Researcher: The target is a carrier domain-containing protein from Bacillota.

Target sequence: MKRQEQVTMIVAGLTRIPAAELSPGTDIFESRLLTSLGLLELVSRLETEFNIIILPEELIHENFASIETIIGFVDGKLAEAS

Starting binder: NKKEKKKKEKKKEELRERMLKFFPENLEDLEEEIEALKEYIKELKEKIKELEEEGEESEEELEHYKRLEEFAELLVEFNEDFLEELRQ

Predicted structure:
């Protein structure tokens, strides 16, 4: 719940789309809501918001395709850190 | 070791393939994204220089920006490779 709200608000801020209008399953990059620069901004916000370190080999589409996949990725990173 | 070097190059190519869906398939859009990334790299390098010169206790912040700069350089490289492929 809290994590989904946090990720949704991050994506809303970067895309300039209200959180209520974002579908959790929409592919953010194939729909062109974010660009490559947007990906970097997303990674930056995820690292600072959740205190995680994202590695170069993890910078792949499967990890950041949608709000749902981003939540799963962040959950995985947080489980490793503990 | 020549065999290990080839393995690392193959892994990098696999990473490149998994990143392609971040990129537009339109040449003009791709060129615009490359330019935006290069401008962002300039900003990151200026911020990194700032943090290094101030000598502040911000090692985590410095490492954060260094990772972002590394990511941005990688994205430029792969976007430029993709652009070349589209032109063929």
């Amino acid at each position: 719940m809290k994590r989904q709200e946090q990720v949704t608000m991050i994506v809303a801020g970067l895309t300039r789309i209200p959180a209520a209008e974002l579908s959790p399953g929409t592919d953010i990059f194939e729909s062109r809501l974010l660009t490559s620069l947007g990906l970097l901004e997303l990674v930056s916000r995820l690292e600072t918001e959740f205190n995680i370190i994202i590695l170069p080999e993890e910078l792949i589409h499967e990890n950041f395709a949608s709000i749902e996949t981003i939540i799963g990725f962040v959950d995985g990173k947080l489980a490793e850190a503990s | 070791n020549k065999k290990e070097k080839k393995k690392k190059e193959k892994k990098k190519e696999e990473l490149r393939e998994r990143m392609l869906k971040f990129f537009p398939e339109n040449l003009e859009d791709l060129e615009e994204e490359i330019e935006a990334l290069k401008e962002y790299i300039k900003e990151l390098k200026e911020k990194i220089k700032e943090l290094e010169e101030e000598g502040e206790e911000s090692e985590e912040e410095l490492e954060h920006y260094k990772r972002l700069e590394e990511f941005a350089e990688l994205l430029v490289e792969f976007n430029e490779d993709f652009l070349e492929e589209l032109r063929q």

Modeller: Every structure and binding effect described here is a computational prediction rather than a measurement.

Researcher: I only have budget for variants predicted to improve on the template, the best binder so far. Does K3T+F22L qualify?

Modeller: It doesn't; predicted binding goes down. Binder F22 packs against target F29, L39, I60, H61 and F64, while leucine keeps only F29. Position 3 has no steady contact either way, so the reduced packing at 22 is the likelier cause in this setting.

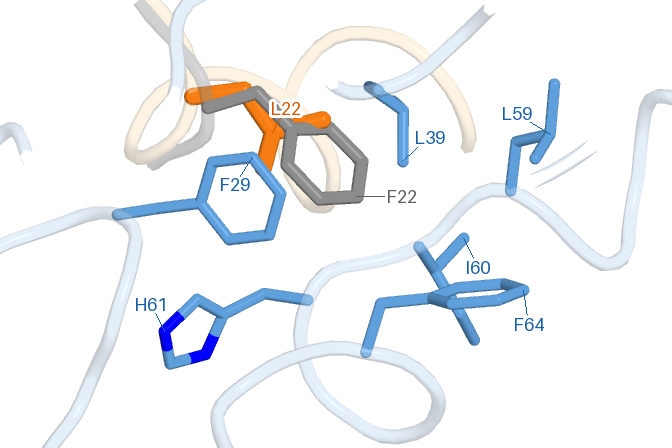
F22L beside target F29, L39, I60, H61 and F64, with the old side chain gray, the new one orange and target residues blue. Throughout, dashed lines are the polar contacts of just the one model drawn; the text counts only contacts that most of the models share.

Researcher: Does M19G+F22H help or hurt?

Modeller: It hurts predicted binding. Glycine gives up the binder's M19 contact with target L59, and the more polar histidine leaves the largely hydrophobic patch for target R32, L34 and T35. Either change could be responsible.

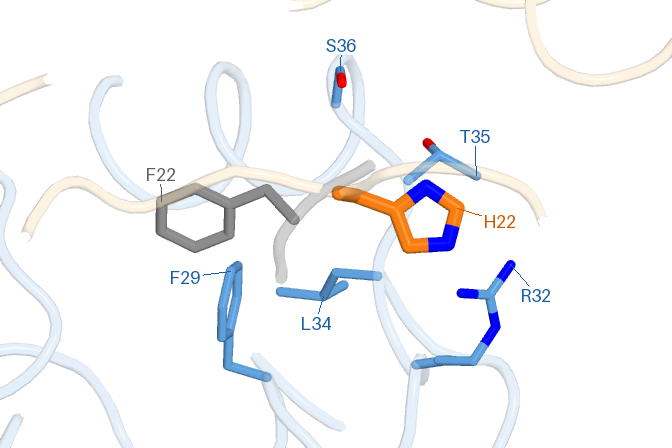
F22H near target F29, R32, L34 and T35, with the old binder laid onto the new pose.

Researcher: Which direction does binding move with F23K+L68I?

Modeller: Downward, in the prediction. The binder's loop residue 23 gains a backbone hydrogen bond to target R32, and I68 adds target V43 to its S44 contact. Elsewhere, though, the backbone bond from binder R18 to target H61 and the salt bridge from binder K21 to target E30 disappear, perhaps outweighing those gains.

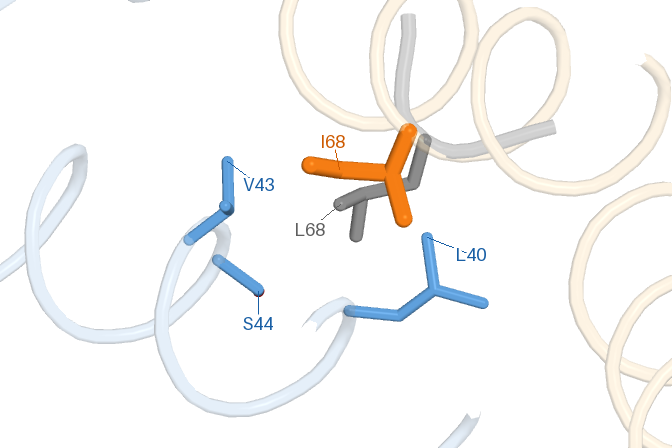
L68I beside target L40, V43 and S44.

Researcher: Claim: F23L+A72E and the template bind the target about equally. True or false?

Modeller: False; the variant is predicted to bind far worse. Binder residue 23 only grazes the target before and after. At 72, an alanine that scarcely reaches target L40 becomes a glutamate pressed against it. Placing charge on that hydrophobic surface may be costly.

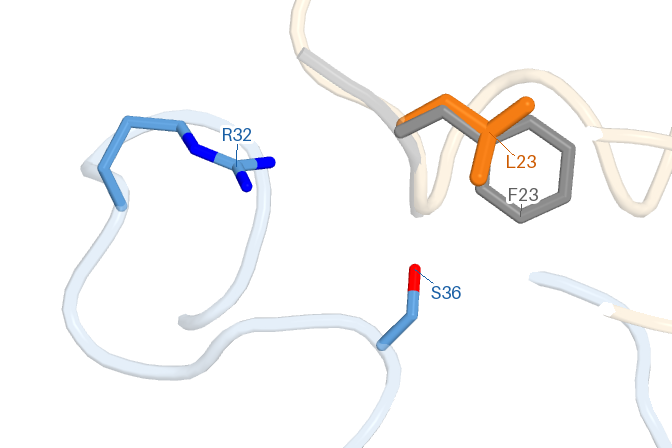
F23L near target R32 and S36.

Researcher: Is E33W+R67I an upgrade over the template?

Modeller: No, it's a large predicted downgrade, with no reliable placement on the target. In the template, binder E33 hydrogen-bonds to the side chain and backbone of target S36, and binder R67 forms a salt bridge with target E47. Neither hydrophobic replacement can reproduce those interactions in full.

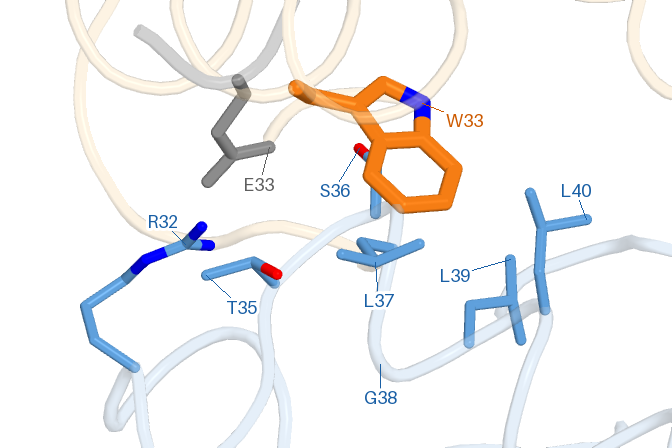
E33W near target R32, T35 and S36, with the variant laid onto the earlier design's pose.

Researcher: Does R67W+E70L earn a place in my budget?

Modeller: It doesn't; predicted binding falls steeply. Binder residue 67 leaves target E47 and I53 to lie against P56 and L59, and the pose shifts. Position 70 goes from grazing target P56 to no steady contact. I infer that the salt bridge helps hold the binder in register.

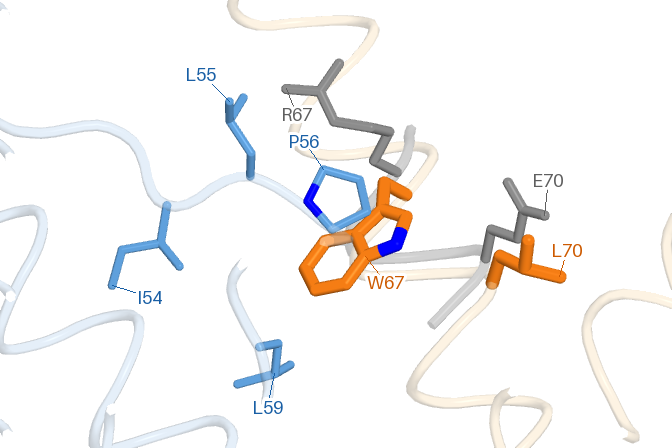
R67W and E70L near target I54, L55, P56 and L59, with the old binder laid onto the new pose.

Researcher: Does E33L+R67W help or hurt?

Modeller: It hurts badly in the prediction, and the complex has no dependable arrangement. The binder again gives up the polar groups that engage target S36 and E47, though the pairing hides how much each matters.

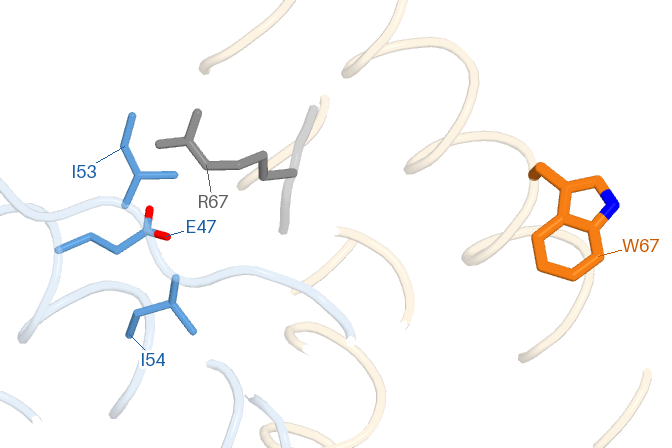
R67W near target E47, I53 and I54, with the variant laid onto the earlier design's pose.

Researcher: Which way does binding move with L37Y+F71E?

Modeller: Sharply downward, as modelled. Binder Y37 adds a hydrogen bond to the backbone of target S36 and packs against target L37 and L40. Binder F71 lies on target L40, V43, L55, P56 and L59, whereas glutamate keeps only the last two and sits near target E47. Repulsion between those negative charges is a plausible cause.

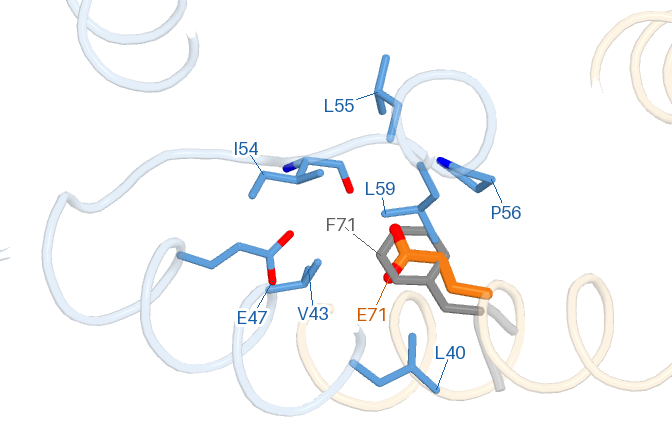
F71E among target L40, V43, E47, P56 and L59.

Researcher: Claim: E33R+L75A binds about as well as the template. True or false?

Modeller: False; predicted binding is far worse, and the pose is too uncertain to read. Arginine reverses the charge of the binder's partner for target S36, while alanine removes most of the side chain that covers target L39 and L40. Both could contribute.

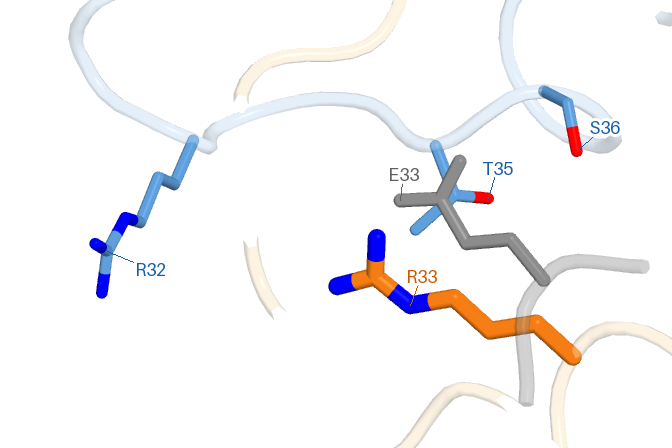
E33R near target R32, T35 and S36.

Researcher: Is R18M+L75F an upgrade?

Modeller: No, it's a predicted downgrade. Binder M18 packs against target F29, L59, I60 and H61, but lacks arginine's backbone bond to H61 and salt bridge with E62. Binder F75 adds target S36 and L59 to L39 and L40. The extra hydrophobic contact brings no net benefit, possibly because the backbone bond is lost.

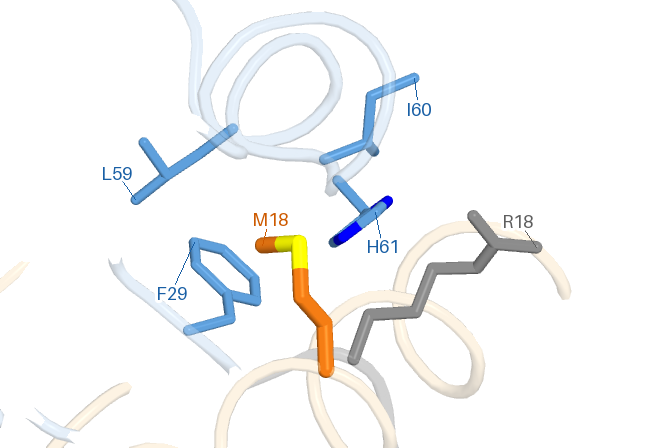
R18M beside target F29, L59, I60 and H61, with the old binder laid onto the new pose.

Researcher: My budget still covers only predicted improvements. Does A36E+L75H qualify?

Modeller: It doesn't; computed binding drops a long way. Binder residue 36 stays at the fringe of the interface. At 75, leucine's packing on target L39 and L40 gives way to a histidine that just brushes L39 and L59, suggesting that this surface prefers a nonpolar partner.

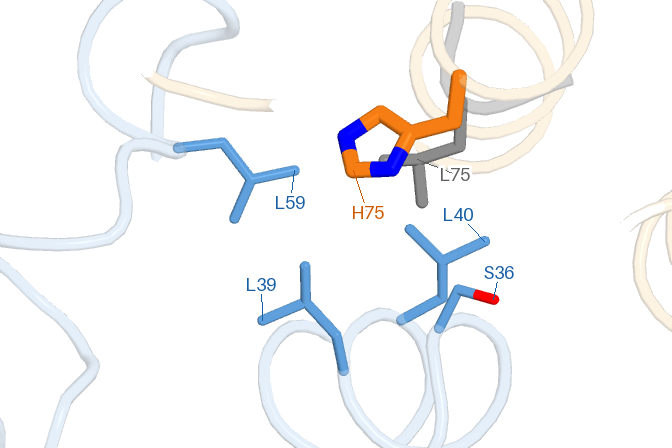
L75H near target S36, L39, L40 and L59.

Researcher: Does L15F+F71D help or hurt?

Modeller: It hurts, by the prediction. Binder F15 keeps target E57 and adds I60, while D71 retains only target L59 from the ring's contacts. As with glutamate, an acid may be poorly suited to this hydrophobic stretch.

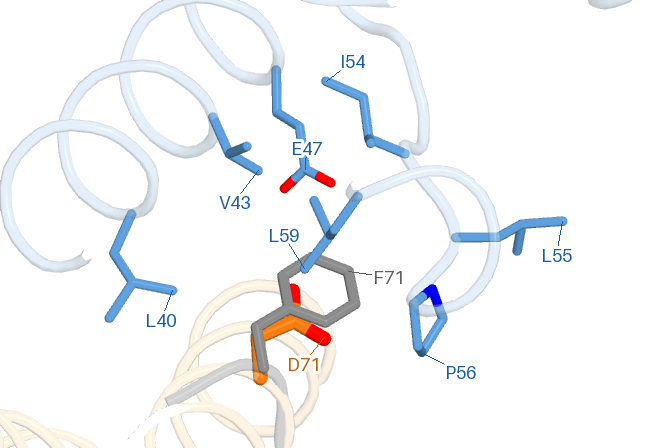
F71D among target L40, V43, E47, P56 and L59.

Researcher: Which direction does binding move with R18G+F71S?

Modeller: Upward, in the prediction, so this becomes the template. Binder G18 loses the salt bridge with target E62 but keeps the backbone bond to H61. Binder S71 only skims target L40, P56 and L59, while the backbone of binder F22 gains hydrogen bonds to target S36. Smaller side chains may let the binder settle differently, though neither replacement can take sole credit. The ring at 71 is dispensable here, which points to charge as the trouble with the acids.

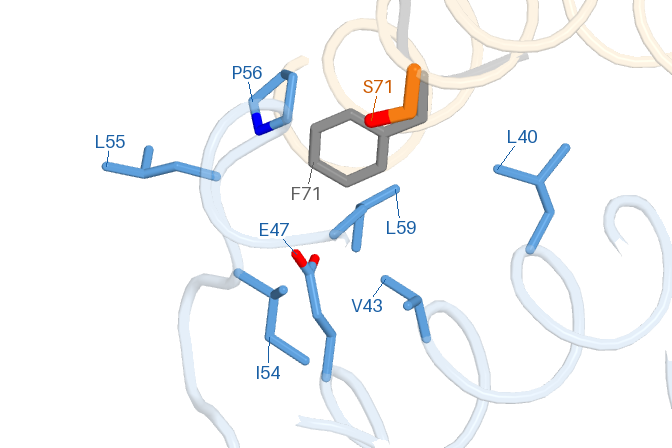
F71S among target L40, V43, P56 and L59.

Researcher: Claim: K21D+F22L and this new template bind about equally. True or false?

Modeller: False; the variant is expected to bind worse. Binder D21 keeps target H61 but loses lysine's salt bridge with E30. Binder L22 holds target F29, L39, I60 and H61, yet loses L59 and the backbone bonds to S36. An acid in place of E30's positive partner may be unfavorable.

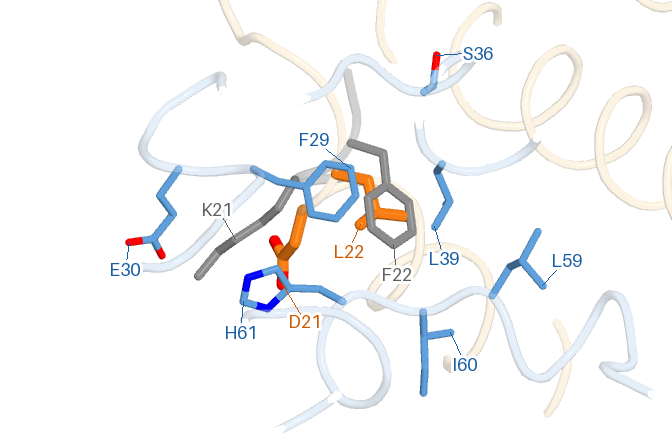
K21D and F22L near target F29, E30, L39, I60 and H61.

Researcher: Is F22L+N79M an upgrade over the template?

Modeller: Yes, it's a predicted upgrade, and both replacements carry forward. Binder L22 again packs on target F29, L39, I60 and H61, now with a backbone bond to R32. Binder M79 swaps asparagine's hydrogen bond to target S36 for packing against it. Binder E33 gains a salt bridge with target R32, while binder K21 loses its bridge with E30. F22L also appears in two losing variants, so its value may depend on its surroundings, or N79M may supply the gain.

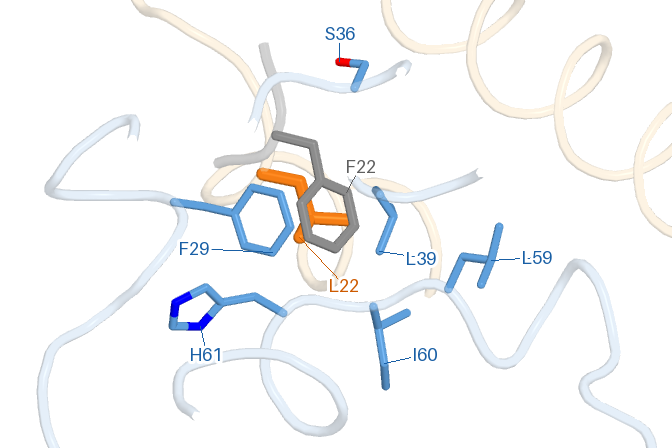
F22L beside target F29, L39, I60 and H61.

Researcher: Does K3T+K7M qualify for the budget?

Modeller: It doesn't; predicted binding is about flat, and the template stays. Neither binder position has a steady target contact before or after, which fits the lack of effect.

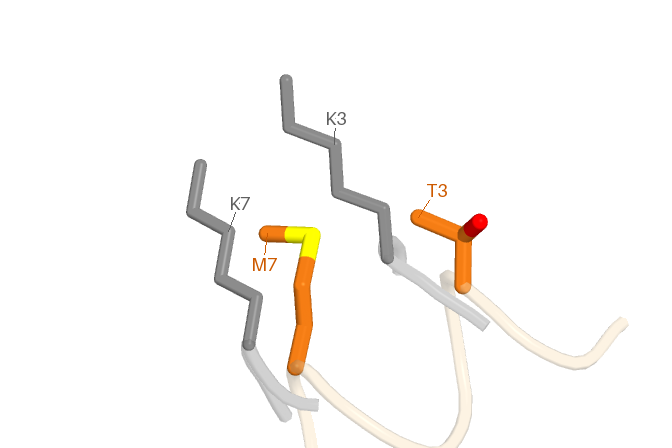
K3T and K7M, with the old binder laid onto the new pose and no target residue close enough to be drawn.

Researcher: Which design comes out best overall?

Modeller: The one carrying R18G+F22L+F71S+N79M. It is predicted to bind far better than the start, with a confidently modelled interface.

Final binder: NKKEKKKKEKKKEELREGMLKLFPENLEDLEEEIEALKEYIKELKEKIKELEEEGEESEEELEHYKRLEESAELLVEFMEDFLEELRQ

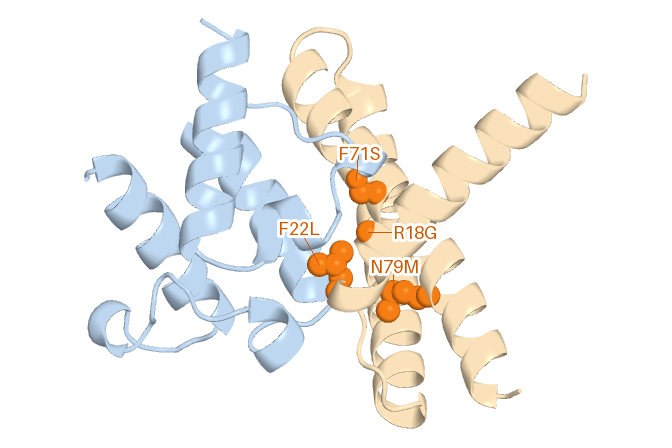
The final complex, with the target pale blue, the binder pale orange and side chains that differ from the start as orange spheres.

Researcher: What does this target want from a binder?

Modeller: The predictions favor hydrophobic packing flanked by polar anchors. Binder L22 covers target F29, L39, I60 and H61, binder M19 and L75 meet L59, and binder L37, Y40 and L75 gather around L40. On one flank, binder E33 engages target R32 and S36, with binder M79 also resting on S36. On the other, binder R67 pairs with target E47 and binder H64 hydrogen-bonds to S44 and E47. At binder positions 18 and 71, the favored combination is small and uncharged, preserving the backbone bond to target H61.

The predictions disfavor replacing binder E33 or R67 with hydrophobic residues, putting acids at 21, 71 or 72, and placing histidine at 22 or 75. Added bulk is no guarantee of better predicted binding. Every step changes a pair of residues, so these preferences for individual positions remain inferences.